The target was a RelE/ParE family toxin of a type II toxin-antitoxin system from Flavobacteriaceae, possibly a single domain: MSFLMKFSNESKLDLIEANTYYLAVSQELSAKFKLDVSETIDRITMNPEHFLKRYRHIKIVFTKVFPFGVHYLVEGDTVFIQRIMHQKRLYQ

The starting antibody Fv, numbered sequentially along each chain, was: VH: QVQLVQSGAEVKKPGASVKVSCKASGYLETDAAINWMRQAPGQGLEWMGWINIPTGLTKYADKFQGRVTFTLDTSISTAYMELSRLRSDDTAVYYCAREKLLMAAFDYWGQGTLVTVSS VL: DVVMTQSPLSLPVTLGQPASISCRSSQSFSDRYSKLAIHWYLQKPGQSPQLLIYKVSERASGVPDRFSGSGSGTDFTLKISRVEAEDVGVYYCMQTLYSPYTFGQGTKLEIK

Backbone model:
């Protein structure tokens, strides 16, 4: 893993909200949600490399099963996770 | 780095209660849960349950339901496990461990707390 | 409860030789994210358990690349390509998909 990863405060709250929703349904659903997001972030940190200049562009990669977009930017050797948003709330 | 420092060893009589603390070296992170495990002498690991830091929600393994309570004091970055109506077969080392929301595994463990229940 | 069955329970190994530990579950973890709920811990003598492998195959921070994990369905494997003296201890697999979370019974690795 060549890139460091950090969560914004907003993305942490996004995760808490989503996980609380799925946990109220079942432990299994919460576990699967967390793993889907974790796998998505792993894919991002393995290949984030499109922006080495001063420009900062938020990119979105979607989870494979759950309906969430992971919004991130890259600065230096670090991926900054900005938001983790349900698809119906996408264009913010 | 997160370190989890647990309270010291305890000796209890059957029927008593024990409260084990688990103090984080910084803030209890809002994207984590504290899991509690125990390990009887010479035996394997047994999961007791978790407490979710941001919500305070708890899950207890059915075996411990009604005897165990997990609590948090976020002002001192400390989680607690209280086990009541102790029996000799509750003699074990008790561990706290951090489960980050996205790890699905326990990345930091406390050093363990030996609780001995003897008549 | 999901039962995690490890084999062998005792594993004497010569230094520098490979080692392999099996973990079999009573429930299938067959879909793509279900299988990622399998993790491995090492408990060295006198120490707390430490995370070794998570999500089947991901090494935790600081874990040497001689450790690898694989598997799906009901069968999961931890491999050590060349055993070193510091690898002595008890290895546990764990599942975190179903409540209660459950550990295997442990595999004690010793240098013979």
């Amino acid at each position: 893993m060549s890139f460091l990863m950090k969560f914004s405060n907003e993305s942490k709250l996004d995760l808490i909200e989503a996980n609380t929703y799925y946990l109220a349904v079942s432990q299994e659903l919460s576990a699967k949600f967390k793993l889907d997001v974790s796998e998505t972030i792993d894919r991002i940190t393995m290949n984030p490399e499109h922006f080495l200049k001063r420009y900062r562009h938020i990119k979105i990669v979607f989870t494979k099963v759950f309906p969430f977009g992971v919004h991130y930017l890259v600065e230096g050797d670090t991926v900054f996770i900005q938001r983790i948003m349900h698809q119906k709330r996408l264009y913010q | 780095q997160v370190q989890l420092v647990q309270s010291g060893a305890e000796v209890k009589k059957p029927g008593a209660s024990v409260k084990v603390s688990c103090k984080a070296s910084g803030y209890l992170e809002t994207d984590a849960a504290i899991n509690w495990m125990r390990q009887a002498p010479g035996q394997g690991l047994e999961w007791m349950g978790w407490i979710n830091i941001p919500t305070g929600l708890t899950k207890y393994a059915d075996k411990f339901q009604g005897r165990v309570t997990f609590t948090l004091d976020t002002s001192i970055s400390t989680a607690y496990m209280e086990l009541s109506r102790l029996r000799s077969d509750d003699t074990a080392v008790y561990y706290c461990a951090r489960e980050k929301l996205l790890m699905a595994a326990f990345d930091y463990w406390g050093q363990g707390t030996l609780v001995t229940v003897s008549s | 409860d999901v039962v995690m069955t490890q084999s062998p329970l005792s594993l004497p190994v010569t230094l520098g030789q490979p080692a392999s530990i099996s973990c079999r579950s009573s429930q299938s973890f067959s879909d793509r994210y279900s299988k990622l709920a399998i993790h491995w811990y090492l408990q060295k003598p006198g120490q707390s358990p430490q995370l070794l492998i998570y999500k089947v195959s991901e090494r935790a921070s600081g874990v040497p690349d001689r450790f690898s994990g694989s598997g799906s369905g009901t069968d999961f494997t931890l491999k050590i390509s060349r055993v070193e003296a510091e690898d002595v201890g008890v290895y546990y697999c764990m599942q975190t998909l179903y409540s209660p979370y459950t550990f295997g019974q442990g595999t004690k690795l010793e240098i013979k």

All structures and outcomes here were predicted computationally, and none was checked by experiment.

The first design changed VH Thr30 to Val and VL Glu58 to Lys. The threonine had grazed target Ile16, and the glutamate had lain near the like-charged target Asp42. The pair was expected to enhance affinity, and this design became the parent. The valine packed against Ile16 and the lysine formed a salt bridge with Asp42, so better packing, relieved repulsion or both may have contributed.

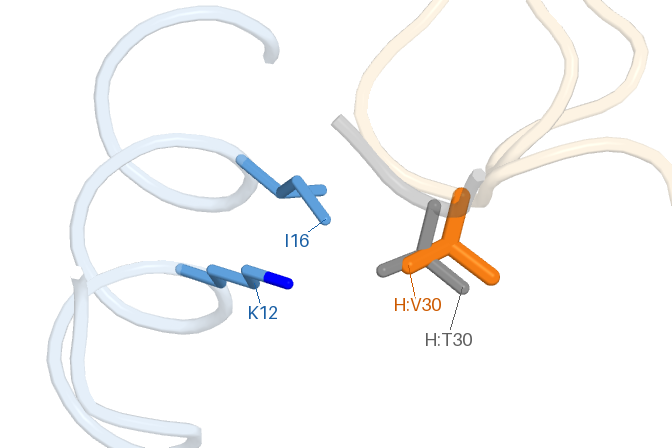
VH Thr30 to Val beside target Lys12 and Ile16, with the old side chain gray, the new one orange and the target blue. Throughout, dashed lines are the polar contacts of just the one model drawn; only those that persist from model to model count as bonds in the text.

Next came VH Val30 to Ile, against target Ile16, and VH Ala104 to Leu, where alanine had scarcely reached target Leu35. Expected to be a stronger binder, this became the parent. The isoleucine kept its contact, while the leucine met target Ala31, Lys34 and Leu35, plausibly filling space along that helix. VH Glu99 lost its salt bridge to target Lys34.

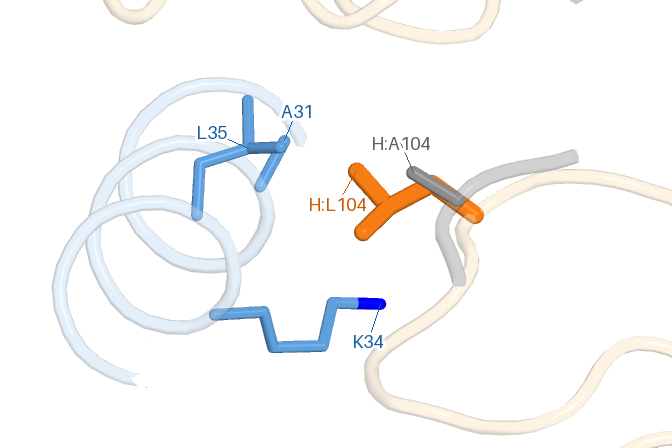
VH Ala104 to Leu with target Ala31, Lys34 and Leu35.

VH Leu102 to Tyr was paired with VL Leu97 to Arg. The former leucine had nestled among target Phe7, Leu15, Lys34 and Val37, the latter against target Glu28 and Lys32. These replacements were predicted to be very harmful. The tyrosine packed only against target Met5 and Phe7, suggesting a poor fit. The arginine brought positive charge beside target Lys32, which lost its salt bridge to VL Asp31.

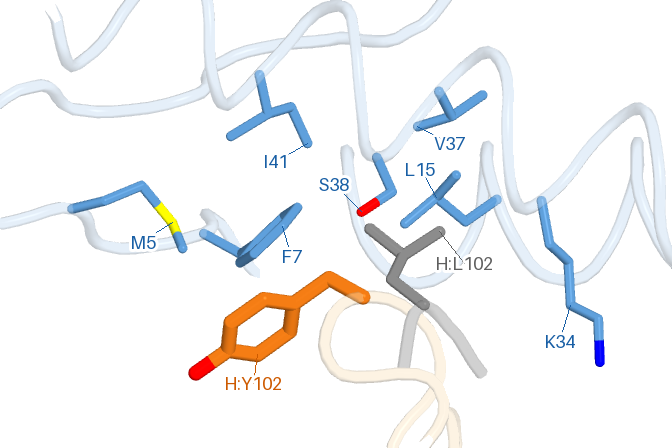
VH Leu102 to Tyr among target Met5, Phe7, Leu15, Lys34 and Val37.

Another design combined VL Tyr33 to Asn with VL Leu97 to Val. The tyrosine had touched target Leu35 and Val65 and hydrogen-bonded to Asp36; the leucine had touched target Glu28 and Lys32. Predicted affinity hardly moved. Asparagine made only glancing contacts and valine kept just Glu28, suggesting that the lost interactions were dispensable.

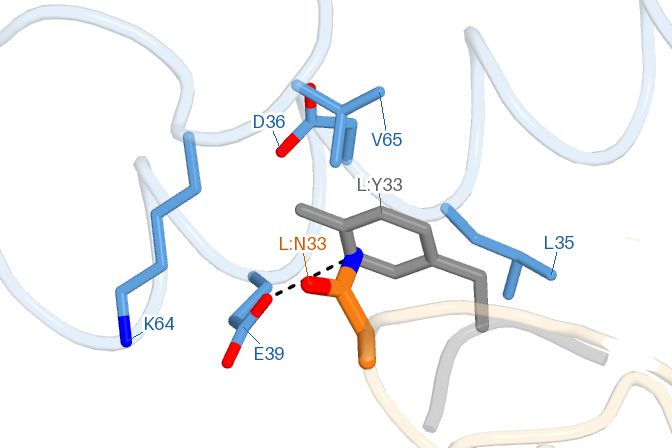
VL Tyr33 to Asn near target Leu35, Asp36 and Val65, with the old binder laid onto the new pose.

VH Leu102 to His and VL Leu97 to Lys again replaced the leucines facing target Phe7 and Lys32, respectively. The design was expected to be a far weaker binder. No reliable pose emerged, so any explanation was tentative: histidine may have been too polar for its site, and lysine may have repelled Lys32.

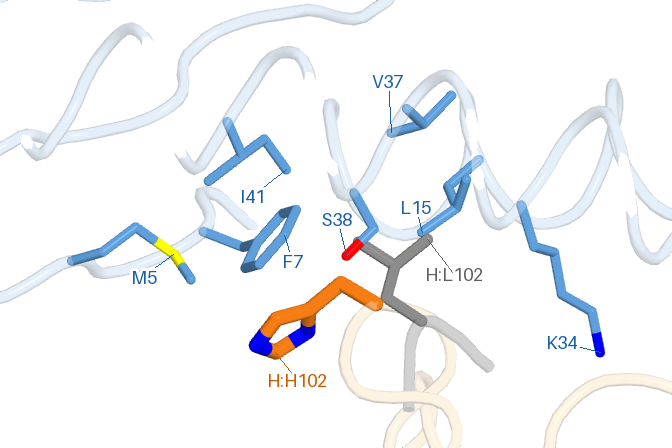
VH Leu102 to His among target Phe7, Leu15, Lys34 and Val37.

VH Pro54 to Gly accompanied VL Tyr33 to Leu. The proline had rested on target Ile16, the tyrosine on target Leu35, Asp36 and Val65. The combination was predicted to be helpful and became the parent. Leucine retained that packing without the hydrogen bond and added target Lys32, while glycine only brushed Ile16. Elsewhere, VH Ile30 reached target Leu13, and VL Lys55 gained salt bridges to target Glu39 and Asp42, so the loops may have settled more favorably.

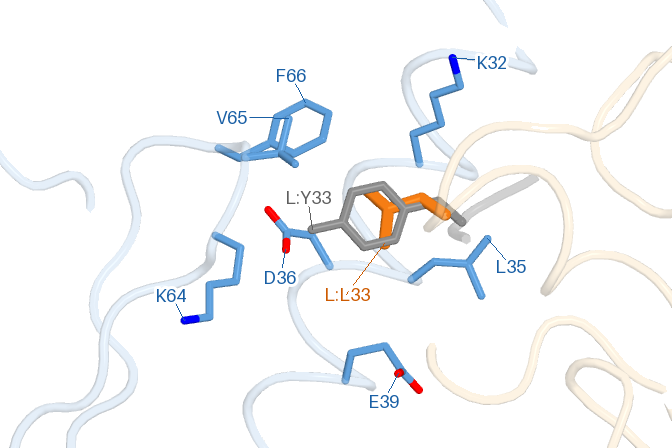
VL Tyr33 to Leu with target Lys32, Leu35, Asp36 and Val65.

The next replacements were VH Leu102 to Gly, at the hydrophobic patch around target Phe7, and VL Lys55 to Asn. The lysine had touched target Leu35, hydrogen-bonded to Ser38 and paired with Glu39 and Asp42. Together they were expected to reduce affinity. Both smaller residues merely skimmed the target, and either loss could have been responsible.

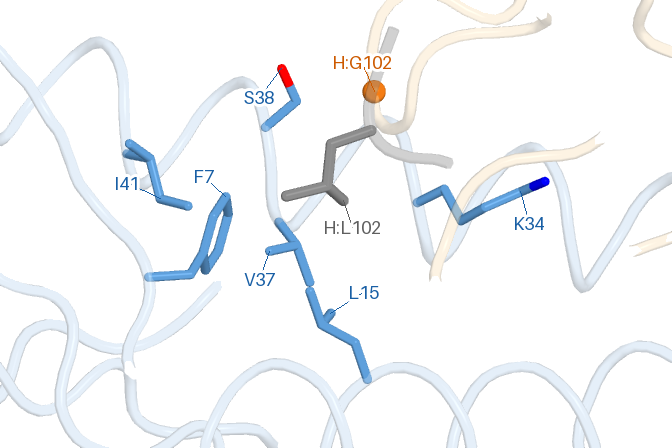
VH Leu102 to Gly with target Phe7, Leu15, Lys34 and Val37.

VH Leu57 to Ser and VL Leu97 to Phe replaced leucines that had grazed target Thr20 and leaned on target Glu28, respectively. They were predicted to be harmless but were not kept. Serine made no lasting contact, and phenylalanine spread over target Glu28, Ala31 and Lys32 without evident net benefit.

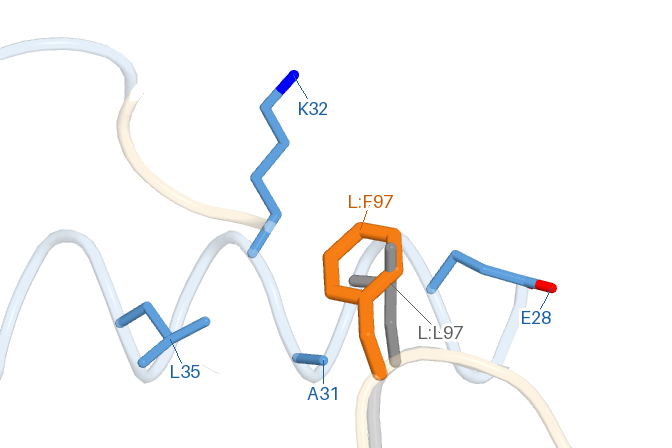
VL Leu97 to Phe beside target Glu28, Ala31 and Lys32.

VL Asp31 to Gln came with VL Lys55 to Leu. The aspartate had formed a salt bridge with target Lys32, the lysine with target Glu39 and Asp42. A large drop in affinity was expected. Glutamine lost contact, leucine only brushed target Leu35 and Ser38, and VL Leu33 lost some packing. Removing complementary charges at two places along one helix was a likely cause.

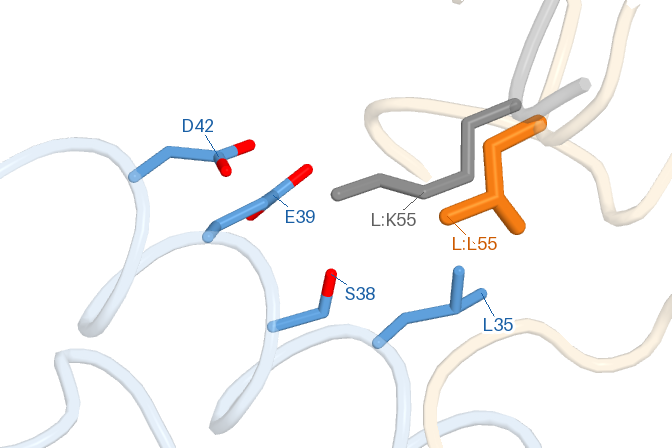
VL Lys55 to Leu with target Leu35, Ser38, Glu39 and Asp42.

VH Asp31 to Val altered a residue lying against target Lys12, while VL Lys55 to Tyr altered the partner of target Ser38, Glu39 and Asp42. This design was expected to be a weaker binder. Valine made no stable contact, and tyrosine kept only the packing against target Leu35, which probably could not substitute for the polar interactions.

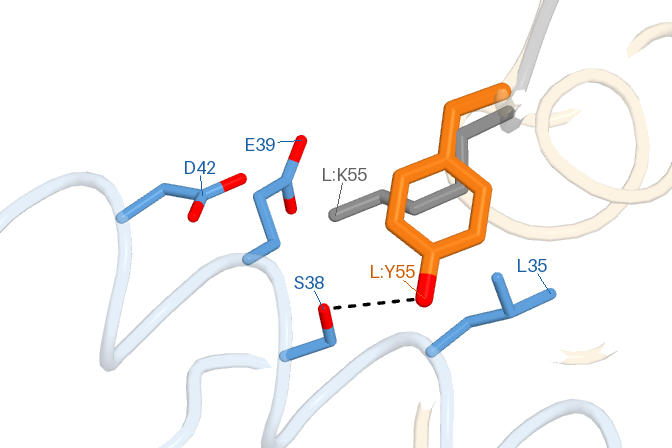
VL Lys55 to Tyr with target Leu35, Ser38, Glu39 and Asp42.

VH Ile30 to Asp was combined with VL Ala37 to Ser. The isoleucine had covered target Lys12, Leu13 and Ile16, whereas the alanine had just reached target Leu35. The pair was predicted to be harmful. Serine behaved much like alanine, but aspartate only grazed target Phe7 and Lys12, pointing to lost hydrophobic packing as the likelier cause.

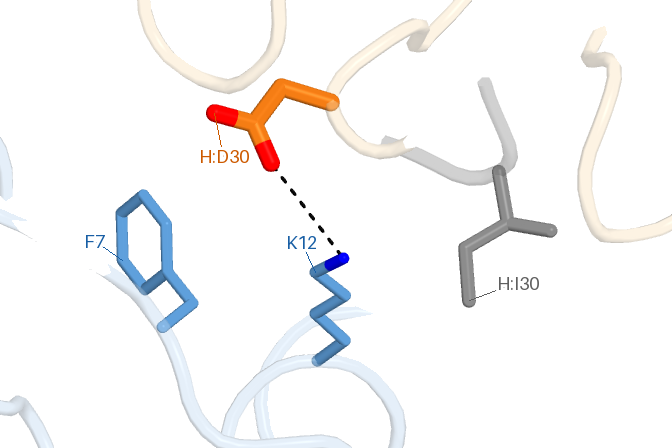
VH Ile30 to Asp near target Phe7 and Lys12, with the old binder laid onto the new pose.

VL Arg32 to Asp and VL Leu33 to Ile changed neighbors in CDR-L1. The arginine had paired with target Asp36 and touched Lys64; the leucine had contacted target Lys32, Leu35, Asp36 and Val65. Affinity was expected to stay about level. Aspartate left the interface and isoleucine lost Val65, suggesting that the target loop holding Lys64 and Val65 contributed little.

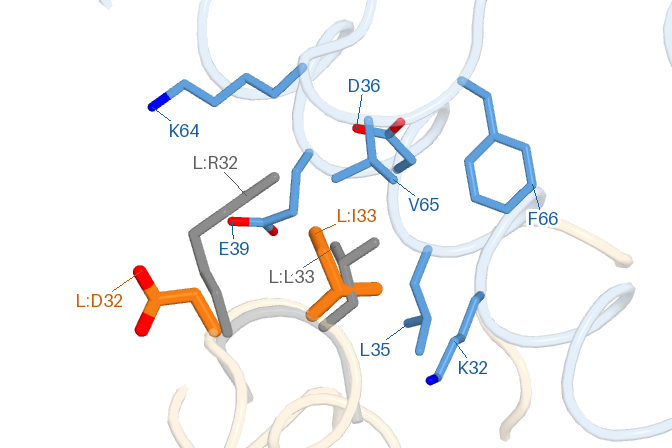
VL Arg32 to Asp and Leu33 to Ile near target Lys32, Asp36, Lys64 and Val65.

VH Leu57 to Tyr and VL Ala37 to Gly replaced residues in faint contact with target Thr20 and Leu35, respectively. The predicted effect was neutral. Tyrosine packed against Thr20 and glycine stayed marginal, while VL Lys55 lost its salt bridges, so gains and losses may have cancelled.

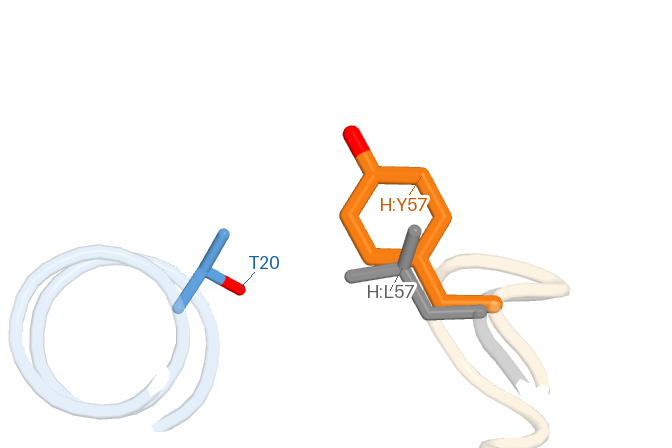
VH Leu57 to Tyr beside target Thr20.

VL Ala37 to Gly, at the edge of target Leu35, was then paired with VH Gly54 to Asp, where glycine had brushed target Ile16. This combination was expected to reduce affinity. Aspartate pressed against Ile16, while VH Ile30 lost target Leu13 and VH Asp31 lost target Lys12. Since the VL replacement had been tolerated in the previous design, a charge against a hydrophobic side chain was the more plausible cause.

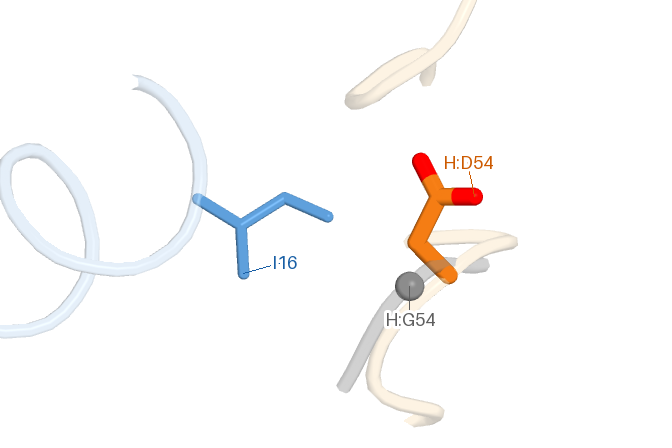
VH Gly54 to Asp beside target Ile16.

VL Arg32 to Ile replaced the partner of target Asp36 and Lys64, and VL Tyr98 to Trp enlarged a ring resting on target Glu28. The pair was predicted to be harmless. Isoleucine made no persistent contact, again suggesting that the arginine was dispensable, and tryptophan added a hydrogen bond to Glu28.

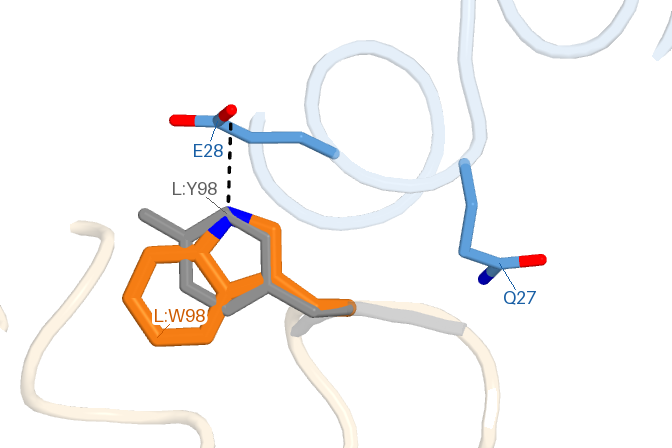
VL Tyr98 to Trp with target Gln27 and Glu28.

VH Thr55 to Phe came with VL Leu36 to Lys. The threonine had skimmed target Ile16 and Thr20, and the leucine had lain against target Leu35 and Glu39. No appreciable change in affinity was expected. Phenylalanine covered target Ile16, Glu17 and Thr20, and the new lysine paired with Glu39. However, VL Lys55 lost its salt bridges and VH Leu102 its backbone hydrogen bond to target Ser38, perhaps offsetting those gains.

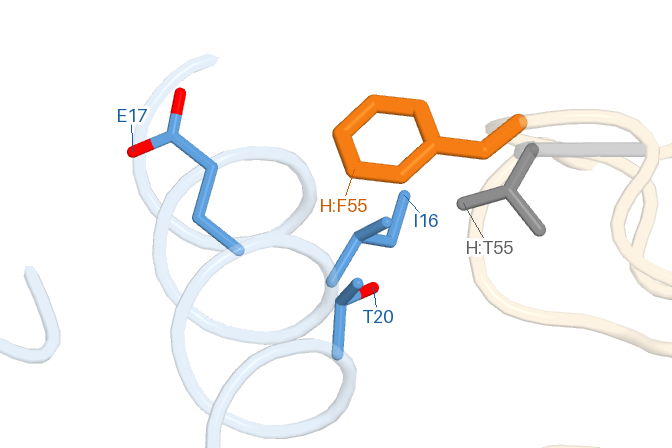
VH Thr55 to Phe with target Ile16, Glu17 and Thr20.

VH Asn52 to Gln lengthened a residue lightly touching target Asn19 and Leu23, and VL Val56 to Leu changed one outside the interface. Predicted affinity was essentially unchanged. So were the contacts, consistent with both positions being peripheral.

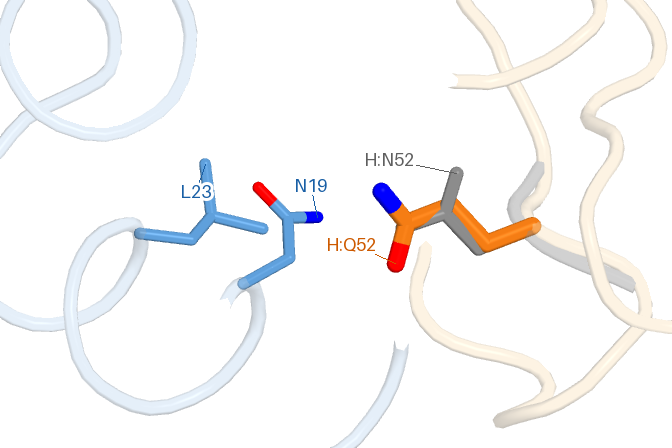
VH Asn52 to Gln near target Asn19 and Leu23.

The best design was the last parent, carrying VH Ile30, Gly54 and Leu104 with VL Leu33 and Lys58. It was expected to be a far stronger binder than the start, and its interface was modelled with confidence.

Its sequence was: VH: QVQLVQSGAEVKKPGASVKVSCKASGYLEIDAAINWMRQAPGQGLEWMGWINIGTGLTKYADKFQGRVTFTLDTSISTAYMELSRLRSDDTAVYYCAREKLLMLAFDYWGQGTLVTVSS VL: DVVMTQSPLSLPVTLGQPASISCRSSQSFSDRLSKLAIHWYLQKPGQSPQLLIYKVSKRASGVPDRFSGSGSGTDFTLKISRVEAEDVGVYYCMQTLYSPYTFGQGTKLEIK

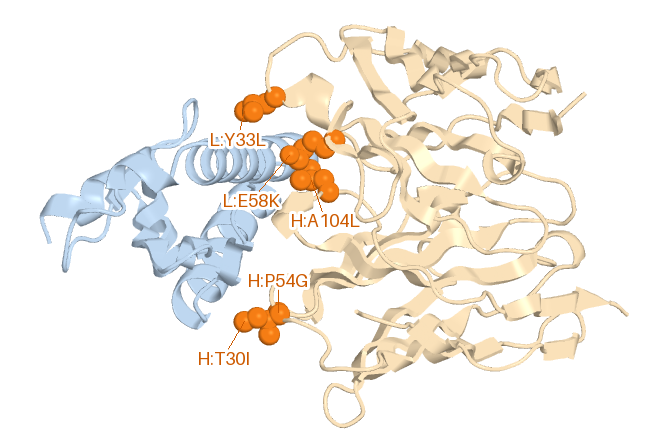
The final complex, with the target pale blue, the binder pale orange and side chains differing from the start as orange spheres.

Overall, the predictions favored aliphatic side chains against the target's helices: VH Ile30 on target Leu13 and Ile16, VH Leu102 among target Phe7, Leu15 and Val37, and VH Leu104 and VL Leu33 around target Leu35. They also favored complementary charges, with VL Lys55 and Lys58 facing the target's acidic Glu39 and Asp42 patch, and VL Asp31 facing target Lys32. Because replacements came in pairs, these individual roles remained inferences.

VH positions 52, 55 and 57 and VL positions 32 and 98 tolerated change, and VL position 97 accepted other hydrophobic residues. The predictions disfavored designs that put Tyr, His or Gly at VH position 102, Asp at VH position 30 or 54, an uncharged residue at VL position 55, or a positive charge at VL position 97.